Binder design against the Rorf147 protein

The target was the Rorf147 protein, possibly a single domain of it: MKQVRDMDYSSLFPEVDEKKTIANVKRFLSVELPRMERVSHQDITCLKSPVVSDLPKAPASDNKAETTIYRKLYAEQVVWRTSEAIDGCDHISQVLLKRLFADKSAIYDYQLMNELGYGNDRYYFYKNRACLQFADTYLLDDLHTYL

The starting design was a 94-residue minibinder: SSVEFKFRIERLELTITLTVKEDGSMKLKMRVDNEEFERLISPATFERLLKLFRKEARALEARYRNGKISYEEMARKAEEALEEFVEDIREAIQ

This is the structural model for those sequences.
């Protein structure tokens, strides 16, 4: 026994690069989520009953039918897990994430800032916090960057 | 060299000691309460299982912090996740 490192539940998690993690979340919600909605033919604003199942292993072969089915199942999981992750955030974070990324109509930061009555510093504090909450609650992939 | 992990959630206490031998193989010693177990494990397999457990645990803590679940619900589910982690390790080293 040469090196011992104690870790209780609260010390489980590596230190997070918050700035890069926030960037990952923004890119995921603005680029990947719409792509997955198209692949799965789902609309995150109109999900009915979530189907939570284990994602099967990616096909080992180049079987086209299996690969197509897997891509659609993965995309369905992304959409459902994104909705679930947003629901796991606090109220203000849900408002921000839904209005910016999970709404049919495009809305810009300045518009949402005006709707909430927030100044610039307060708005971006809550937006950044919302992104970090999303990274923590999103179960399908790890969006964190670590120091 | 060796690395030790201790996990304590509610009434479950788990200690995992990983020893990397000079030939690159990894020995896992695992204690669940008063029972102890030793086997070889691939480092990649252990890291994968640890990542799965971390992800679930983080999501549970986040939901509690965000006011979405009670402390009791978080603690119960975290204990279940830890039990699954132990079982996944047991299956991986059989």
């Amino acid at each position: 026994m040469k090196q011992v490192r104690d870790m209780d539940y609260s010390s489980l998690f590596p230190e997070v690069d918050e700035k890069k993690t926030i960037a990952n979340v923004k890119r995921f919600l603005s680029v990947e989520l719409p792509r997955m909605e198209r692949v799965s033919h789902q609309d995150i604003t109109c999900l009915k009953s979530p189907v939570v199942s284990d994602l099967p292993k990616a096909p080992a072969s180049d079987n086209k039918a299996e690969t197509t089915i897997y891509r659609k199942l993965y995309a369905e999981q992304v959409v459902w897990r994104t909705s679930e992750a947003i629901d796991g955030c606090d109220h203000i974070s849900q408002v921000l994430l839904k209005r910016l990324f999970a709404d049919k109509s495009a809305i810009y930061d300045y518009q949402l800032m005006n709707e909430l009555g927030y100044g610039n510093d307060r708005y971006y504090f809550y937006k950044n916090r919302a992104c970090l909450q999303f990274a923590d609650t999103y179960l399908l992939d790890d969006l964190h960057t670590y120091l | 060299s060796s690395v030790e992990f201790k996990f304590r959630i509610e009434r479950l206490e788990l200690t995992i000691t990983l020893t990397v031998k000079e030939d690159g193989s990894m020995k896992l010693k695992m204690r669940v309460d008063n029972e102890e177990f030793e086997r070889l494990i691939s480092p990649a397999t252990f890291e994968r299982l640890l990542k799965l457990f971390r992800k679930e645990a983080r999501a549970l803590e986040a939901r509690y912090r965000n006011g979405k679940i009670s402390y009791e619900e978080m603690a119960r589910k975290a204990e279940e996740a830890l039990e699954e982690f132990v079982e996944d390790i047991r299956e991986a080293i059989q």

The binder's first strand lay along the target's N-terminal segment, with backbone hydrogen bonds to Gln3 and Met7. Its second helix ran past the target's Tyr9, Leu12 and Phe13 and on to Asp136, Leu139 and Gly88. All structures and binding outcomes here came from computation, not experiment. Each step made replacements in the binder and was compared with the template, the best design up to then.

1. Ser2Gly, Val3Trp and Ala57Val came first. Ser2 had bonded to the backbone of target Gln3, Val3 had grazed that residue, and Ala57 had rested on target Tyr9 with a hydrogen bond. The predicted call was enhanced binding, and this became the template. Gly2 and Trp3 made no lasting contact, Val57 met target Leu12, and binder Arg31 gained a salt bridge to target Asp6. Either new contact may have helped.

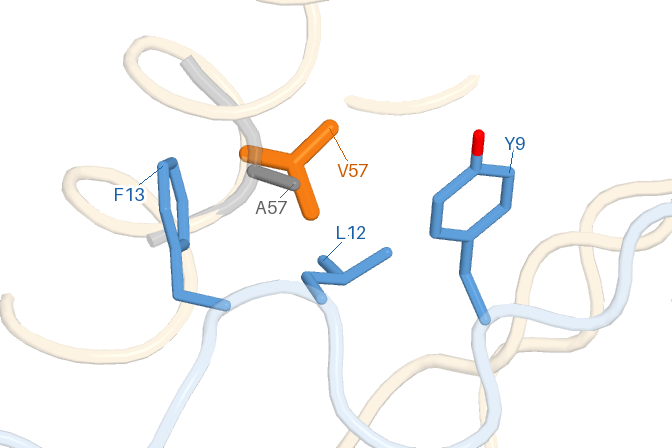
Ala57Val near Tyr9, Leu12 and Phe13, with the old side chain gray, the new one orange and target residues blue. Throughout, dashed lines are the polar contacts of just the one model drawn; the discussion ignores those that don't recur across predictions.

2. Met30Ile, Val32Met and Lys51His followed. Met30 had paired with the backbone of target Met7 and lain against Met7 and Tyr9, Val32 had paired with target Arg5, and Lys51 had no steady partner. The variant kept about the same predicted affinity, so the template stayed. Ile30 only brushed its neighbours, while Met32 added side-chain contact with target Arg5 and Met7, and His51 reached target Asp142. Losses and gains may have cancelled.

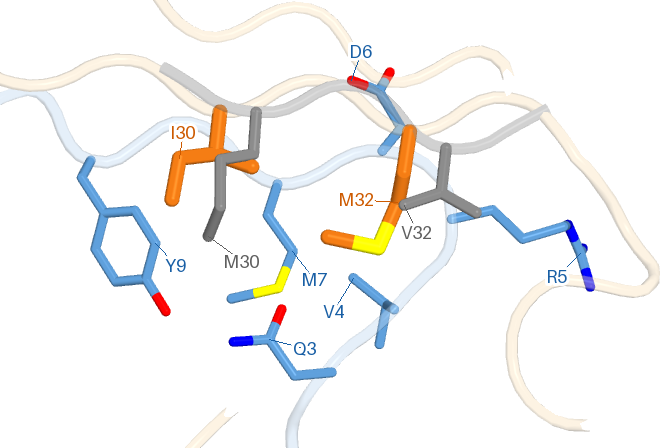
Val32Met and Met30Ile beside target Arg5, Met7 and Tyr9.

3. Met30Val, Arg54Ser and Lys55Glu altered the methionine over target Met7 and Tyr9, an arginine touching target Tyr9, Leu12 and Phe13, and a lysine bonded to the backbone of target Leu139. Carrying them, the binder was predicted to bind far worse than the template. It could not be placed reliably. Shorter side chains probably gave up contact, and Glu55 would have faced an acidic target loop.

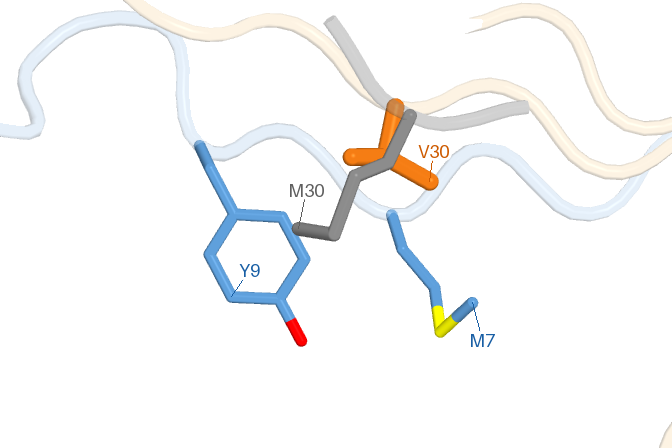
Met30Val beside target Met7 and Tyr9.

4. Asp33Asn, Val57Ala and Glu61Gln changed residues that had touched target Val4, Leu12 and, faintly, Leu12 again. Against the target, this variant showed a computed gain in affinity and became the template. Asn33 skimmed target Lys2 and Gln3, while Ala57 and Gln61 both met target Phe13. Binder Met26 and Asn34 gained backbone bonds to target Leu12 and Gln3. This longer strand pairing, or shedding negative charge against an acidic target, could explain the gain.

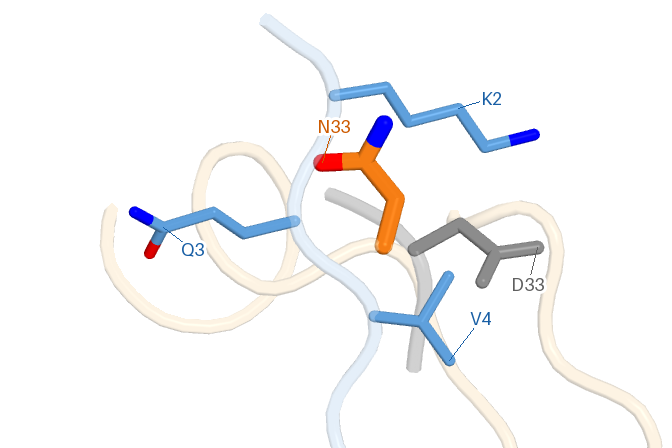
Asp33Asn near target Lys2, Gln3 and Val4.

5. Leu28Tyr, Arg54Thr and Asn66Ile came next. Leu28 had lain against target Tyr9 and Leu12, Arg54 had bonded to target Leu12 and touched Phe13 and Pro14, and Asn66 had hydrogen-bonded to target Gly88 and Gln133. The direction of predicted binding was sharply downward. No dependable complex emerged. Tyrosine may have crowded the strand, threonine lacked arginine's reach, and isoleucine could not make side-chain hydrogen bonds.

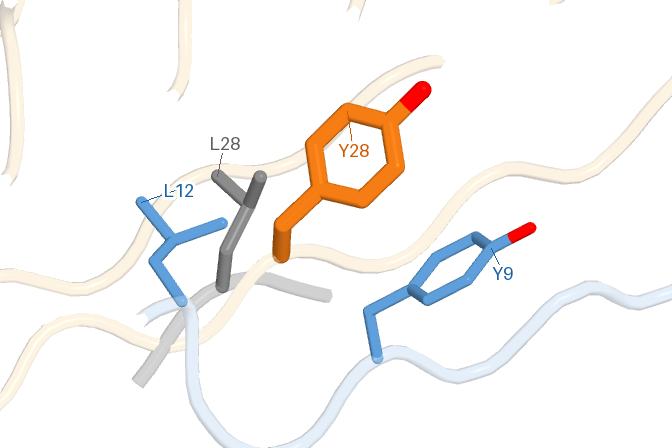
Leu28Tyr beside target Tyr9 and Leu12.

6. Leu50Phe, Ala57Ser and Ala59Val altered helix residues lying against target Tyr9, Phe13, and Thr137 with Leu139, respectively. There was reason to expect much weaker binding. The binder shifted: Phe50 moved to target Leu12, Ser57 bonded to target Tyr9, and Val59 kept its neighbours. Binder Met26 lost target Leu12 as the first strand picked up contacts. Added bulk may have unseated the helix.

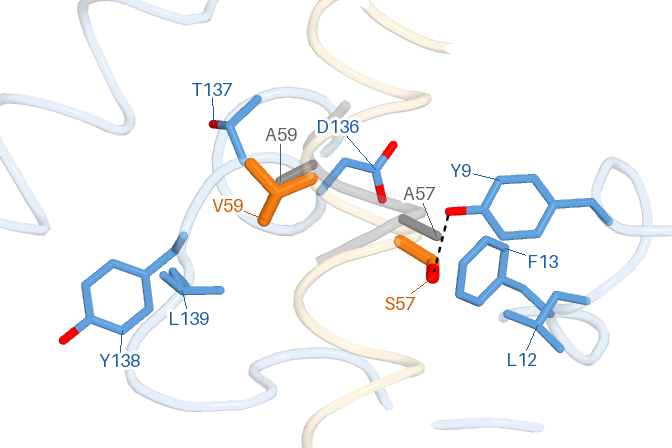
Ala59Val and Ala57Ser with target Tyr9, Phe13, Thr137 and Leu139.

7. In Glu35Gln, Lys55Asn and Glu56Asp, the old Glu35 had no regular contact, Lys55 had bonded to the backbone of target Leu139 and Leu140, and Glu56 had grazed Leu139. The predicted call was greatly reduced binding. The binder's position was left uncertain. Losing the long, positive side chain at 55 seemed the likeliest cause, though it was not tested alone.

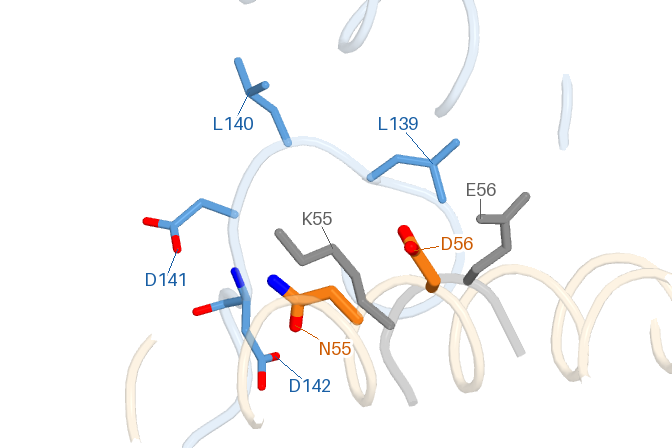
Lys55Asn and Glu56Asp by the target loop from Leu139 to Asp142.

8. Lys29Tyr, Ala59Glu and Gln61Lys replaced residues touching target Asp8, Thr137 with Leu139, and Phe13, respectively. The variant lost much of its predicted affinity. No trustworthy arrangement was found. Glutamate plausibly fitted badly where a methyl group had met leucine, and tyrosine removed a positive charge beside target Asp8.

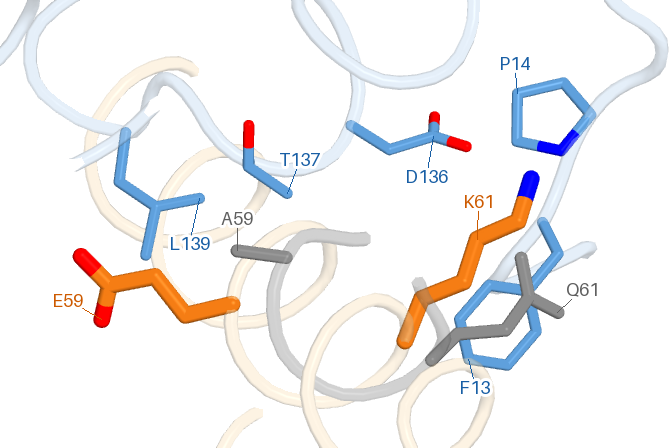
Ala59Glu and Gln61Lys near target Phe13, Thr137 and Leu139.

9. Ile16Leu, Asn34Glu and Ala62Val were made together. Ile16 had no steady partner, Asn34 had bonded to target Gln3 and Arg5, and Ala62 had rested on target Asp136. Carrying them, the binder was expected to bind worse than the template. Leu16 stayed clear of the target, Glu34 formed a salt bridge with target Arg5, and Val62 also reached target Thr137. However, binder Met26 lost target Leu12 and binder Phe37 lost Arg5, which may have outweighed the added charge pairing.

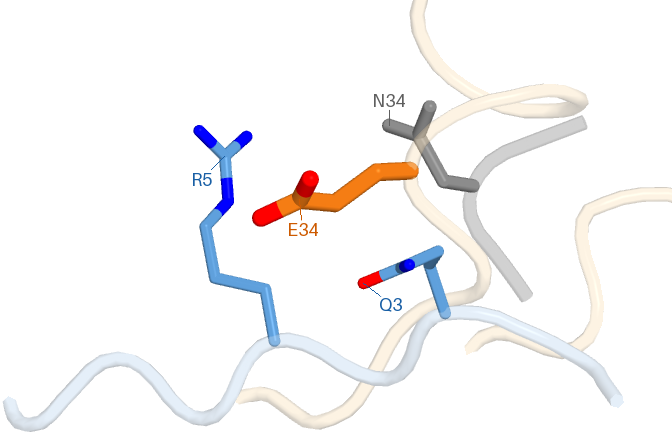
Asn34Glu beside target Gln3 and Arg5.

10. Leu28Ile, Met30Phe and Lys68Thr changed the strand residues covering target Met7, Tyr9 and Leu12, and a loop residue on target Gly88. The variant showed a computed loss in affinity. Each new residue kept the old partners, so those contacts did not explain the result. Elsewhere, binder Lys27 lost target Ser10 and binder Asn34 lost its backbone bond to target Gln3, suggesting a disturbed strand fit.

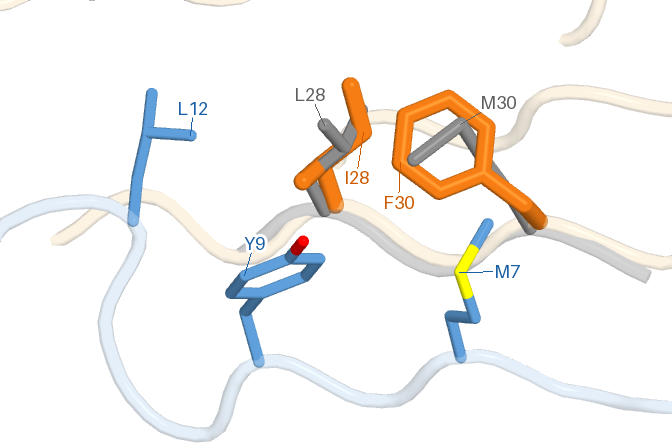
Leu28Ile and Met30Phe against target Met7, Tyr9 and Leu12.

11. Met26Asp, Ala59Leu and Asn66Asp followed. Met26 had paired with and covered target Leu12, Ala59 had met target Thr137 and Leu139, and Asn66 had bonded to target Gly88 and Gln133. Predicted binding went steeply downward. The complex could not be modelled with confidence. Asp26 would have put a charge against leucine, Asp66 lacked an amide donor near target Asp90, and Leu59 was probably too large.

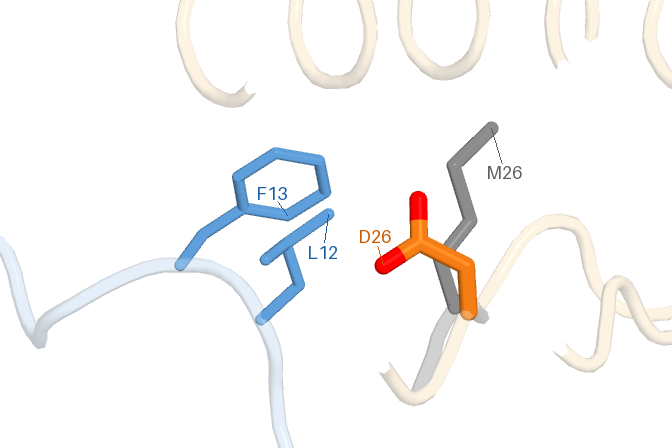
Met26Asp, overlaid on the template's pose, beside target Leu12 and Phe13.

12. Met26Ser, Leu50Ile and Arg63Lys altered residues resting on target Leu12, Tyr9 and Gly88, respectively. There was reason to expect far weaker binding. The binder moved, Ser26 lost steady contact, and Ile50 and Lys63 only brushed target Leu12 and Gly88. Binder Leu28 also lost its backbone bond to target Tyr9. Thinner hydrophobic contact may have loosened the strand pairing.

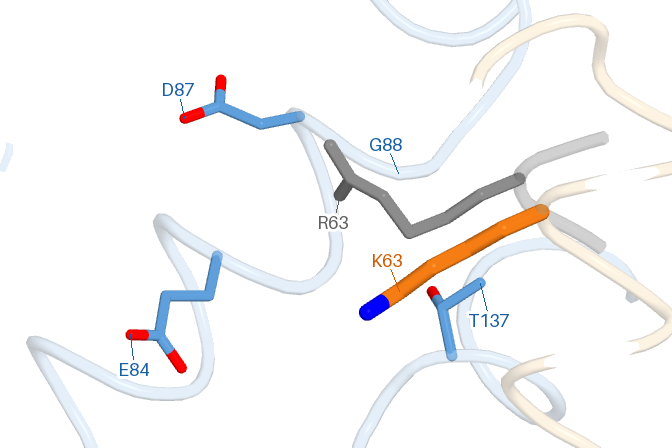
Arg63Lys near target Glu84, Asp87 and Gly88.

13. Glu13Pro, Lys29Pro and Arg54Lys replaced a salt-bridge partner of target Lys2, a neighbour of target Asp8, and the arginine bonded to target Leu12. The predicted call was much reduced binding. Pro13 had no lasting contact, Pro29 grazed target Met7, and Lys54 touched target Tyr9 and Leu12 without the hydrogen bond. Binder Met26 lost its backbone bond too. Proline lacks a backbone NH and probably distorted the strands, so Lys54 could not be blamed alone.

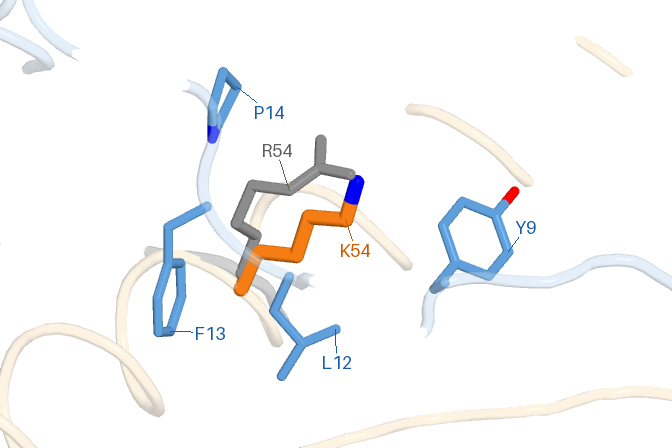
Arg54Lys among target Tyr9, Leu12, Phe13 and Pro14.

14. Met30Lys, Ala62Arg and Lys68Arg changed residues lying against target Met7 with Tyr9, Asp136, and Gly88, respectively. The variant's predicted affinity fell heavily. No reliable placement resulted. Lys30 would have brought charge into a hydrophobic contact, and Arg62 may have been too bulky despite the aspartate opposite.

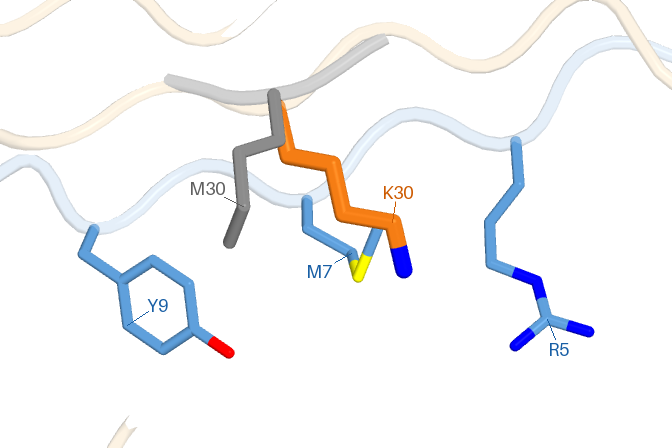
Met30Lys, overlaid on the template's pose, near target Arg5, Met7 and Tyr9.

15. Val32Met, Lys51His and Lys55Arg were combined. Val32 had made backbone contact with target Arg5, Lys51 had no steady partner, and Lys55 had bonded to target Leu139 and Leu140. Carrying them, the binder was predicted to bind better, and it became the template. Met32 lay against target Arg5 and Met7, and His51 bonded to target Asp142. Arg55 bonded to the backbone of target Tyr138, Leu139 and Asp141 and formed a salt bridge with Asp142. Its branched, positive tip plausibly suited that loop, but the comparison with step 2 did not isolate it, since position 30 and the template also differed.

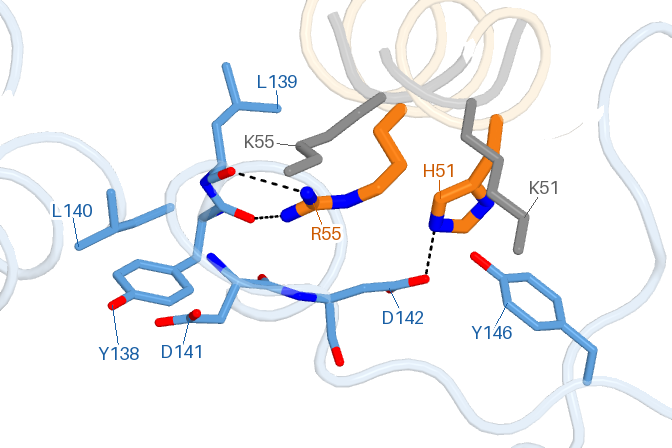
Lys55Arg and Lys51His at the target loop from Tyr138 to Asp142.

16. In Leu18Pro, Arg63Asn and Lys68Tyr, the old Leu18 had grazed target Leu12, Arg63 had bonded to the backbone of target Glu84, and both Arg63 and Lys68 had touched target Gly88. The variant showed a large computed loss in affinity. Its placement was uncertain. Proline may have damaged the binder's sheet, and asparagine was probably too short to reach Glu84.

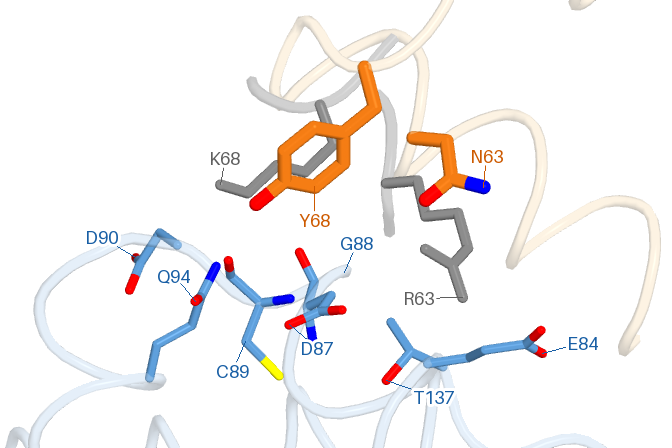
Arg63Asn and Lys68Tyr, overlaid on the template's pose, near target Glu84, Gly88 and Asp90.

The best design came from step 15, with a confidently modelled interface and far better predicted binding than the start. It carried Ser2Gly, Val3Trp, Val32Met, Asp33Asn, Lys51His, Lys55Arg and Glu61Gln.

Final sequence: SGWEFKFRIERLELTITLTVKEDGSMKLKMRMNNEEFERLISPATFERLLHLFRREARALQARYRNGKISYEEMARKAEEALEEFVEDIREAIQ

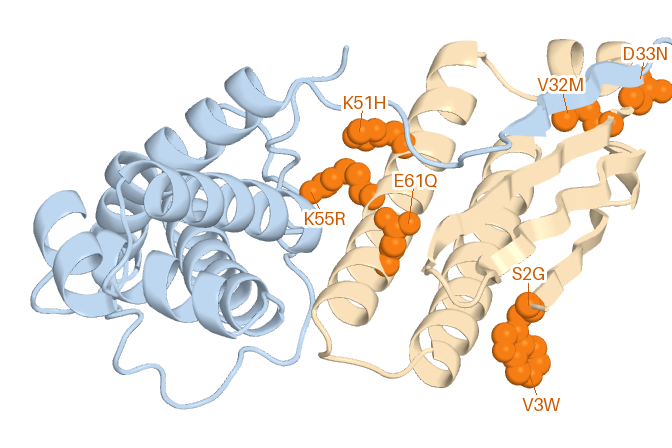
The final complex, with the target pale blue, the binder pale orange and side chains differing from the start as orange spheres.

Because replacements came in groups, the preferences at single positions remained inferences. The predictions favored a binder strand paired along the target from Gln3 to Leu12, through binder positions 26, 28, 30, 32 and 34. Methionine at 26, 30 and 32 and leucine at 28 covered target Met7, Tyr9, Leu12 and Phe13, supported by binder Phe46, Leu50 and Phe53. Binder Arg31 and Glu38 complemented target Asp6 and Arg5.

On the binder's second helix, the predictions favored arginine at 54, 55, 58 and 63 to reach target backbone carbonyls, His51 and Arg55 facing target Asp142, and Asn66 bonding to target Gly88 and Gln133. Alanine suited the close approaches at 59 and 62, while 57 accepted alanine or valine. The predictions argued against prolines in strands, charged residues at 26 or 30, shorter side chains at 54, 55 or 63, added bulk at 59 or 62, and acidic residues facing the target's Asp136 to Asp142 stretch.